The target was bacterial dephospho-CoA kinase.

Target sequence: MAQQRILLTGMSGTGKSSVIDALRQRGVAAVDMDEPGWSTCNELGHQLWHEERLQRWLDAHAGQALVVSGCAENQRQFYAQFDHIVLLSAPAAVIRRRLAERSNNPYGKRPDELAEVMANRKEIEPLLRRRATHEIVTTKPLADVVAEVLALLVGDSTGGE

Starting binder sequence: MDDDDDDDETFDHLLEILEKLADDDPESEARARRIFSQLFDLDELDKHWPEIKELARDISKSPGGRGYRKYKRRLARLLRRILRRSRR

Folding the sequences together gives this model.
Amino acid sequence: MAQQRILLTGMSGTGKSSVIDALRQRGVAAVDMDEPGWSTCNELGHQLWHEERLQRWLDAHAGQALVVSGCAENQRQFYAQFDHIVLLSAPAAVIRRRLAERSNNPYGKRPDELAEVMANRKEIEPLLRRRATHEIVTTKPLADVVAEVLALLVGDSTGGE
Amino acid sequence: MDDDDDDDETFDHLLEILEKLADDDPESEARARRIFSQLFDLDELDKHWPEIKELARDISKSPGGRGYRKYKRRLARLLRRILRRSRR
Repeated sequence: MAQQRILLTGMSGTGKSSVIDALRQRGVAAVDMDEPGWSTCNELGHQLWHEERLQRWLDAHAGQALVVSGCAENQRQFYAQFDHIVLLSAPAAVIRRRLAERSNNPYGKRPDELAEVMANRKEIEPLLRRRATHEIVTTKPLADVVAEVLALLVGDSTGGE
Repeated sequence: MDDDDDDDETFDHLLEILEKLADDDPESEARARRIFSQLFDLDELDKHWPEIKELARDISKSPGGRGYRKYKRRLARLLRRILRRSRR
């Protein structure tokens, strides 16, 4: 059984944190790069992953299935260390509803914040898709999304599909 | 292999991002570089960024016709070279 490494990426409102939480509850080694201590901000407020900390974590979990989630300016430096780059996506209307309804993060509720989220999605998501090896549209139940990720973690070492 | 047919669409998208650059505006430049970093390695991007900006400016100054197509083709060739070097 091949131990796969997954980078789970996507824009705000696509469900990254929910997937990571569910994976951790199942005992999968998983880190959310949006949590404190894993990212910093540069002078212009852009999120950057803590590269040394992430590298140490990856090294400490050598030979284990693992998932790293996030979306940051410097994430591509790590792509070669992952077997799958999985993009989580959702239609614009679903993103808008999720941002309006979520209680754990107020960002995106004000009209100017929502416009920024949607502009960033339009500008960045196509490039994430260009580099992704898999895409999961998160309009299905969380359990089904998690099942797809779990299937990739046990996946075929002979090539991507 | 699946993505080779999409290079033209990707490069058109990147040109749209570059068209939003404002002269002497670090924030607009940082935004464009942040977007480009999702496709290109940062080291390769930094190395070629001045030439990318120059070609984008040349495109904006060549309304329509032969000049526009000429500089757009040059930009596409540069971006394809950077993309090839960024696969790793």

All structures and effects described here came from computational predictions evaluated at the binding interface, and none was measured.

## Trial 1: S86A

S86A, in the binder's fourth helix, was predicted to weaken binding, so the starting design remained the parent sequence. The backbone of Ser86 had hydrogen-bonded to target Arg76, whereas that of Ala86 bonded to target Arg131. This change of partner did not clearly explain the loss.

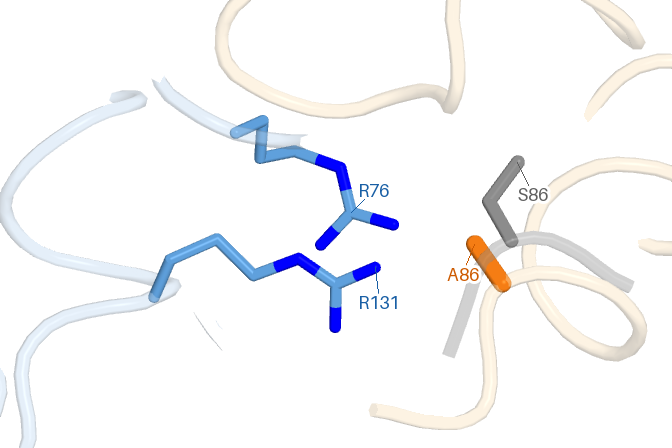
S86A beside target Arg76 and Arg131, with the old side chain in gray, the new one in orange and target residues in blue. Only one of the repeated predictions is pictured each time, with dashes for its possible hydrogen bonds; the text counts only contacts that most of the models share.

## Trial 2: Q38F

Q38F, in the second helix, strengthened predicted binding and was carried into the parent sequence. Gln38 had hydrogen-bonded to target Gln75 and the Ala72 backbone while resting against Leu128. Phenylalanine gave up those bonds but lay against target Cys71, Ala72, Glu73, Gln75, Ile124 and Leu128. Filling this partly hydrophobic site with a ring probably outweighed the lost polar contacts.

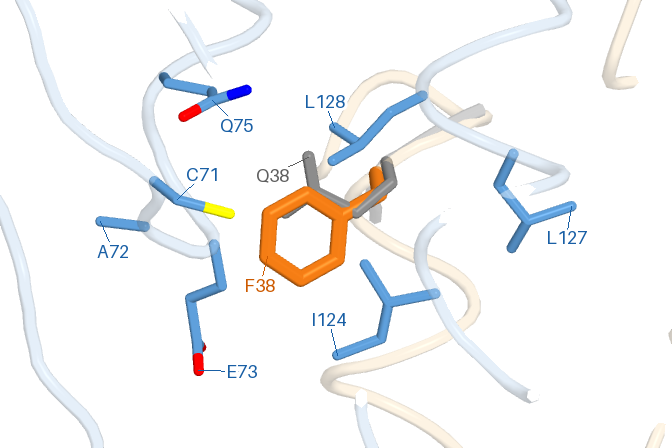
Q38F among target Cys71, Ala72, Glu73, Gln75, Ile124 and Leu128.

## Trial 3: L14F

L14F, in the first helix, was predicted to weaken binding greatly and was discarded. Both side chains touched target Leu127, but with phenylalanine, binder His13 lost its packing against that residue and binder Ile17 no longer met target Glu123. The bulkier ring may have disturbed how the helix sat.

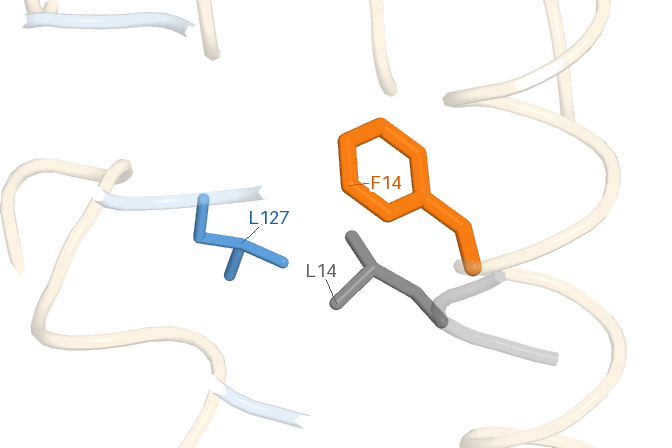
L14F next to target Leu127.

## Trial 4: F38M

Predicted binding weakened with F38M, and the parent sequence kept Phe38. Methionine still reached target Ala72, Glu73, Ile124 and Leu128 but not Cys71 or Gln75, and the salt bridge from binder Asp41 to target Arg76 disappeared. A flexible hydrophobic chain apparently filled the site less well than a broad ring.

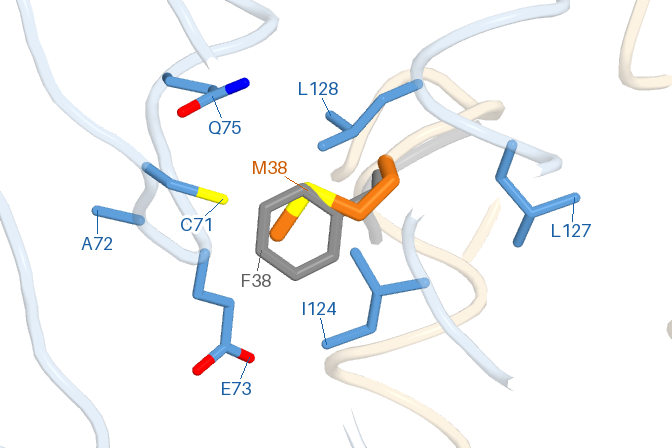
F38M with target Cys71, Ala72, Glu73, Gln75, Ile124 and Leu128.

## Trial 5: S86A

S86A, now made on the parent sequence containing Phe38, left predicted binding about the same and was not adopted. The Ser86 backbone had hydrogen-bonded to target Arg76 and Arg131, which alanine only grazed. The contrast with the first trial suggested that this substitution's effect depended on the surrounding interface.

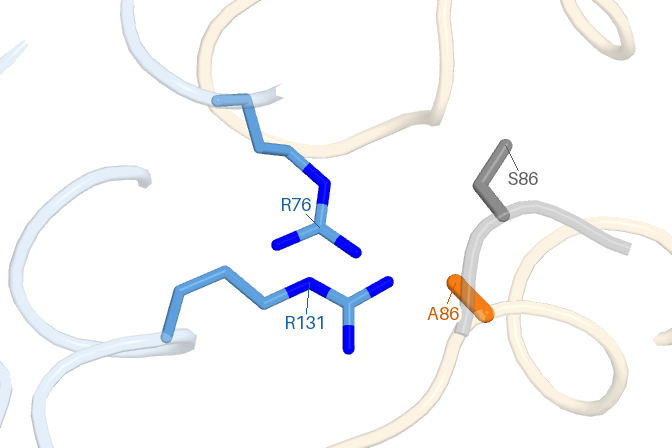
S86A near target Arg76 and Arg131.

## Trial 6: L42Y

L42Y, in the third helix, made little difference to predicted binding, and leucine stayed. Leu42 had rested against target Asn74, while tyrosine found no lasting partner. That packing therefore seemed to contribute little.

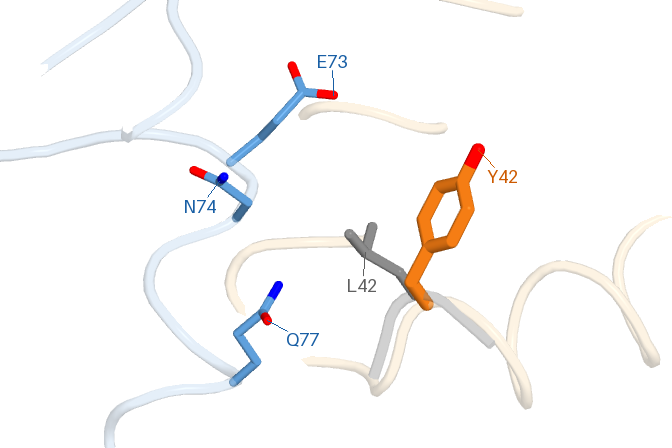
L42Y with target Glu73, Asn74 and Gln77.

## Trial 7: F40N

F40N, in the loop after the second helix, was predicted to weaken binding sharply and was dropped. Phe40 had only brushed target Arg76, and asparagine formed a hydrogen bond to it. Farther away, however, binder His13 lost its packing against target Pro126 and Leu127, and its hydrogen bond moved from the backbone of target Glu123 to the side chain. Phenylalanine may have supported the binder's own fold and so positioned the first helix.

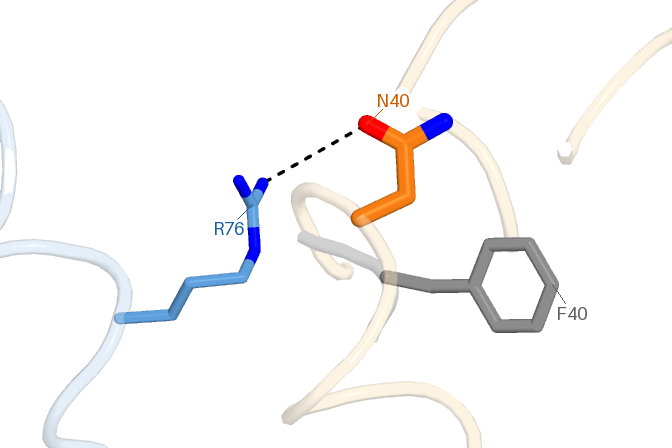
F40N beside target Arg76.

## Trial 8: R34Y

R34Y, in the second helix, was predicted to strengthen binding and joined Q38F in the parent sequence. Tyrosine kept arginine's contacts with target His46 and Glu73 and also reached Ile124, although binder Phe38 no longer touched target Glu73. The ring probably offered a better surface for the hydrophobic isoleucine, and arginine had no salt bridge to lose.

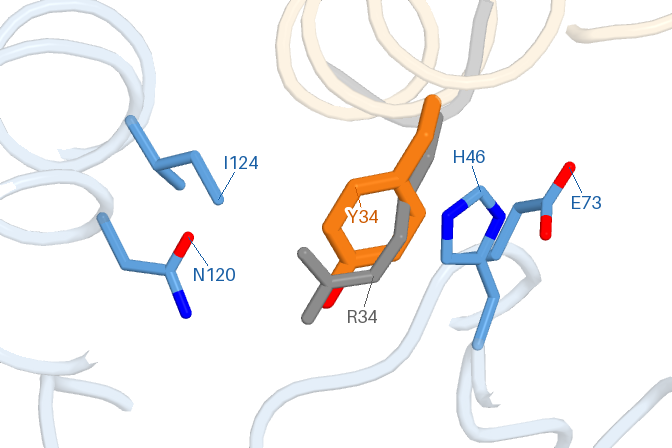
R34Y among target His46, Glu73, Asn120 and Ile124.

## Trial 9: F38E

With F38E, predicted binding became far weaker, and the substitution was rejected. Glutamate retained contact with target Ile124 and Leu128 but lost Cys71, Ala72 and Gln75. Besides covering less of the site, it probably paid a penalty for placing a charge against nonpolar side chains.

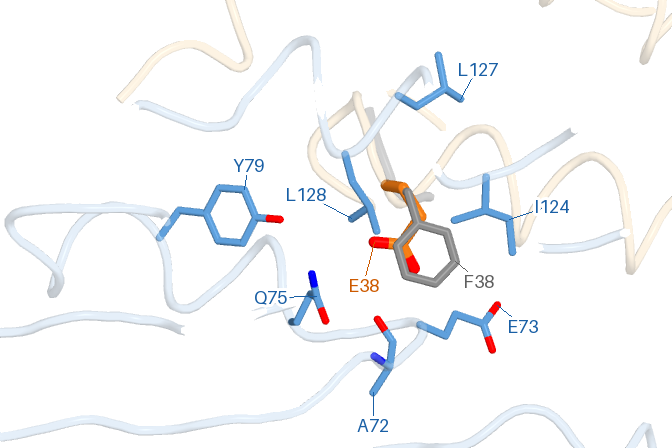
F38E with target Ala72, Glu73, Gln75, Tyr79, Ile124 and Leu128.

## Trial 10: D6K

D6K, in the first helix, had essentially no effect on predicted binding and was not kept. Both aspartate and lysine lay against target Arg130, and a salt bridge appeared between binder Arg33 and target Glu73. Charge at binder position 6 seemed unimportant, perhaps because aspartate had not been forming an ion pair with the arginine.

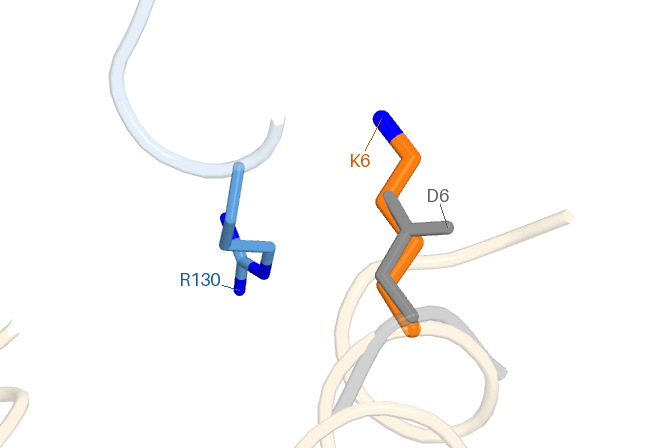
D6K next to target Arg130.

## Trial 11: D41N

The loop substitution D41N was predicted to weaken binding, so aspartate remained. Asp41 had formed a salt bridge with target Arg76, which the similarly sized but neutral asparagine hardly contacted. The negative charge was probably what mattered, and a new salt bridge from binder Arg33 to target Glu73 did not make up the loss.

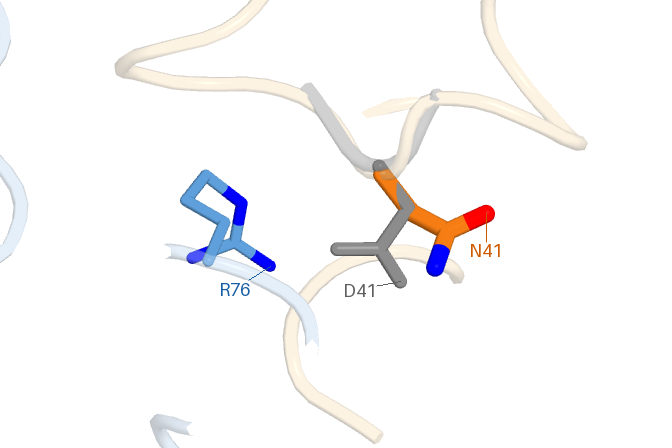
D41N beside target Arg76.

## Trial 12: L21N

Predicted binding held steady with L21N, in the loop after the first helix, and the parent sequence was unchanged. Neither leucine nor asparagine made persistent contact with the target, which probably explained why a polar replacement was tolerated.

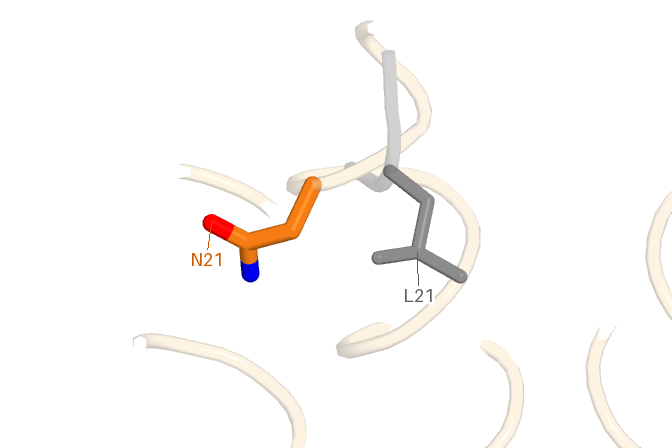
L21N, with no target residue close enough to be drawn.

## Trial 13: L39F

L39F, at the end of the second helix, was predicted to bind about as well as the parent sequence and was set aside. Phenylalanine preserved the packing against target Leu127, Arg130 and Arg131, although a hydrogen bond from the binder backbone to target Arg76 was lost. The site appeared to have room for a ring without rewarding it.

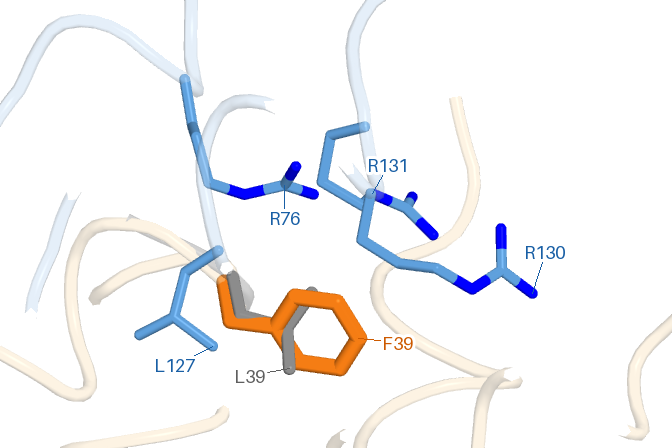
L39F with target Arg76, Leu127, Arg130 and Arg131.

## Trial 14: F40S

F40S greatly weakened predicted binding and was discarded. The Ser40 backbone hydrogen-bonded to target Arg76, which phenylalanine had scarcely touched, but binder His13 again lost its packing against target Pro126 and Leu127 and its bond to the Glu123 backbone. Both smaller, polar replacements had thus disturbed the same contacts, supporting a structural role for Phe40.

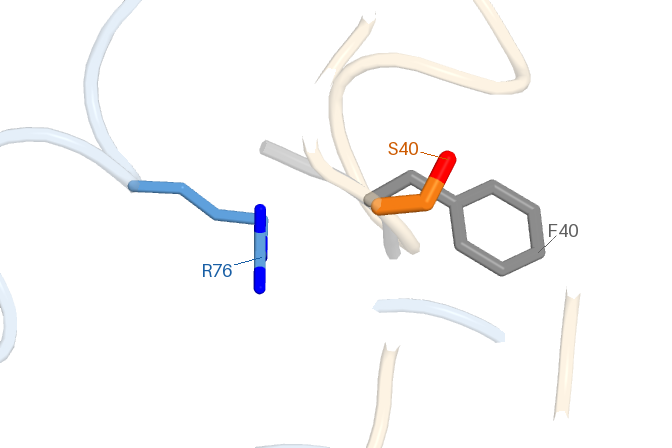
F40S near target Arg76.

## Trial 15: I17F

I17F, in the first helix, was predicted to weaken binding, and isoleucine was retained. Either residue lay against target Glu123, but with phenylalanine that glutamate lost its salt bridge to binder Lys20 and its contact with binder Ile35. The ring may have crowded these neighbours.

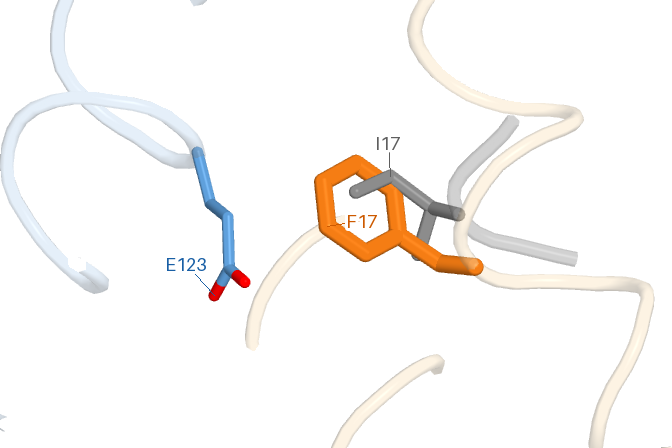
I17F beside target Glu123.

## Trial 16: F38V

F38V gave weaker predicted binding and was not carried forward. Valine touched target Leu127 and Leu128 but missed Cys71, Ala72, Gln75 and Ile124. Although hydrophobic, it was probably too short to span the site as phenylalanine had.

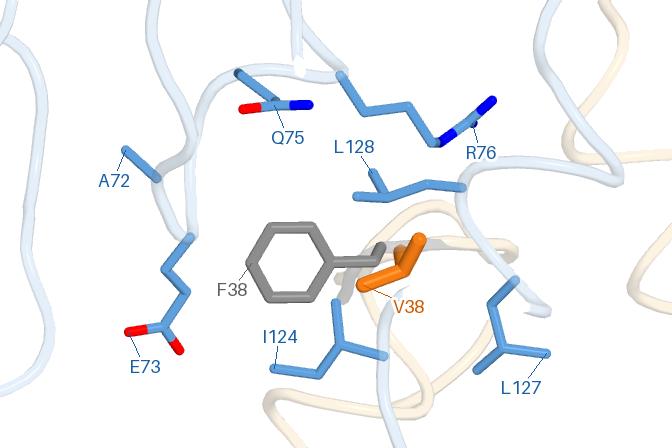
F38V among target Ala72, Gln75, Ile124, Leu127 and Leu128.

## Trial 17: A30S

A30S, in the second helix, left predicted binding roughly unchanged and was not adopted. Alanine had rested against target Leu44, whereas serine only skimmed Leu44 and His46. This small hydrophobic contact appeared to be dispensable.

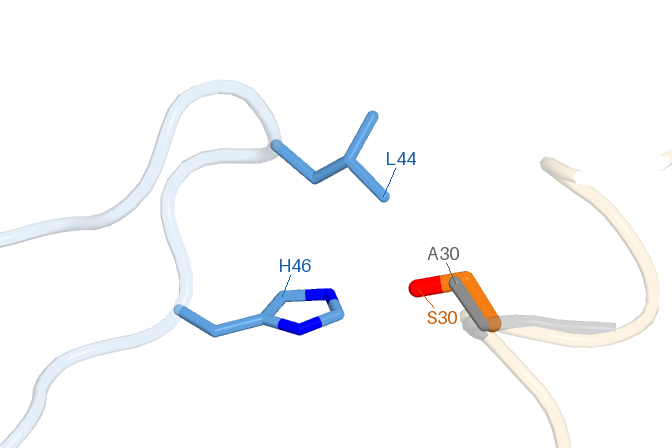
A30S with target Leu44 and His46.

## The final design

The best design carried R34Y/Q38F and was predicted to bind far more strongly than the starting sequence, with a confidently modelled interface.

Final binder sequence: MDDDDDDDETFDHLLEILEKLADDDPESEARARYIFSFLFDLDELDKHWPEIKELARDISKSPGGRGYRKYKRRLARLLRRILRRSRR

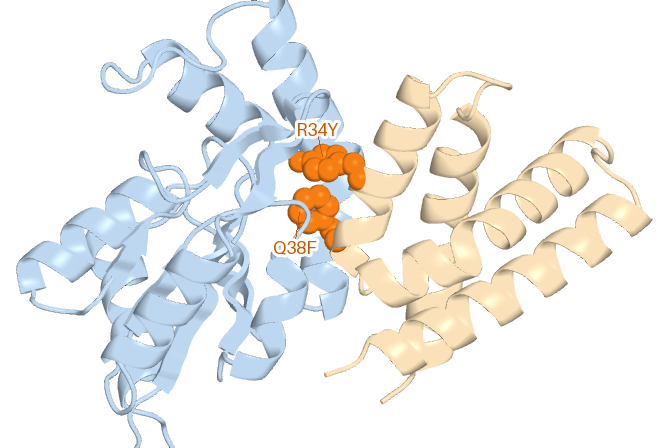
The whole final complex, with the target in pale blue, the binder in pale orange and the side chains changed by R34Y/Q38F as orange spheres.

## What the target wanted from a binder

The predictions favored aromatic side chains at binder positions 34 and 38. Phe38 spanned from target Cys71, Ala72 and Gln75 to Ile124 and Leu128, and it outperformed glutamine, methionine, valine and especially glutamate. Tyr34 linked target His46 and Glu73 to the same Ile124.

Around these rings, the predictions favored an acidic binder residue at 41, facing target Arg76, and aliphatic residues at 14 and 17, against target Leu127 and Glu123 respectively. They also favored keeping binder Phe40 despite its minimal target contact. The final model included salt bridges from binder Asp7 to target Arg130 and from binder Lys20 and Arg31 to target Glu123, as well as binder His13 lying against target Glu123, Pro126 and Leu127, but those positions were never varied.

Binder positions 6, 21, 30, 39 and 42 each tolerated the replacement tried, without benefit. The changes to avoid most, judging by predicted binding, were a negative charge at 38, a bulky ring at 14 and a small polar side chain at 40.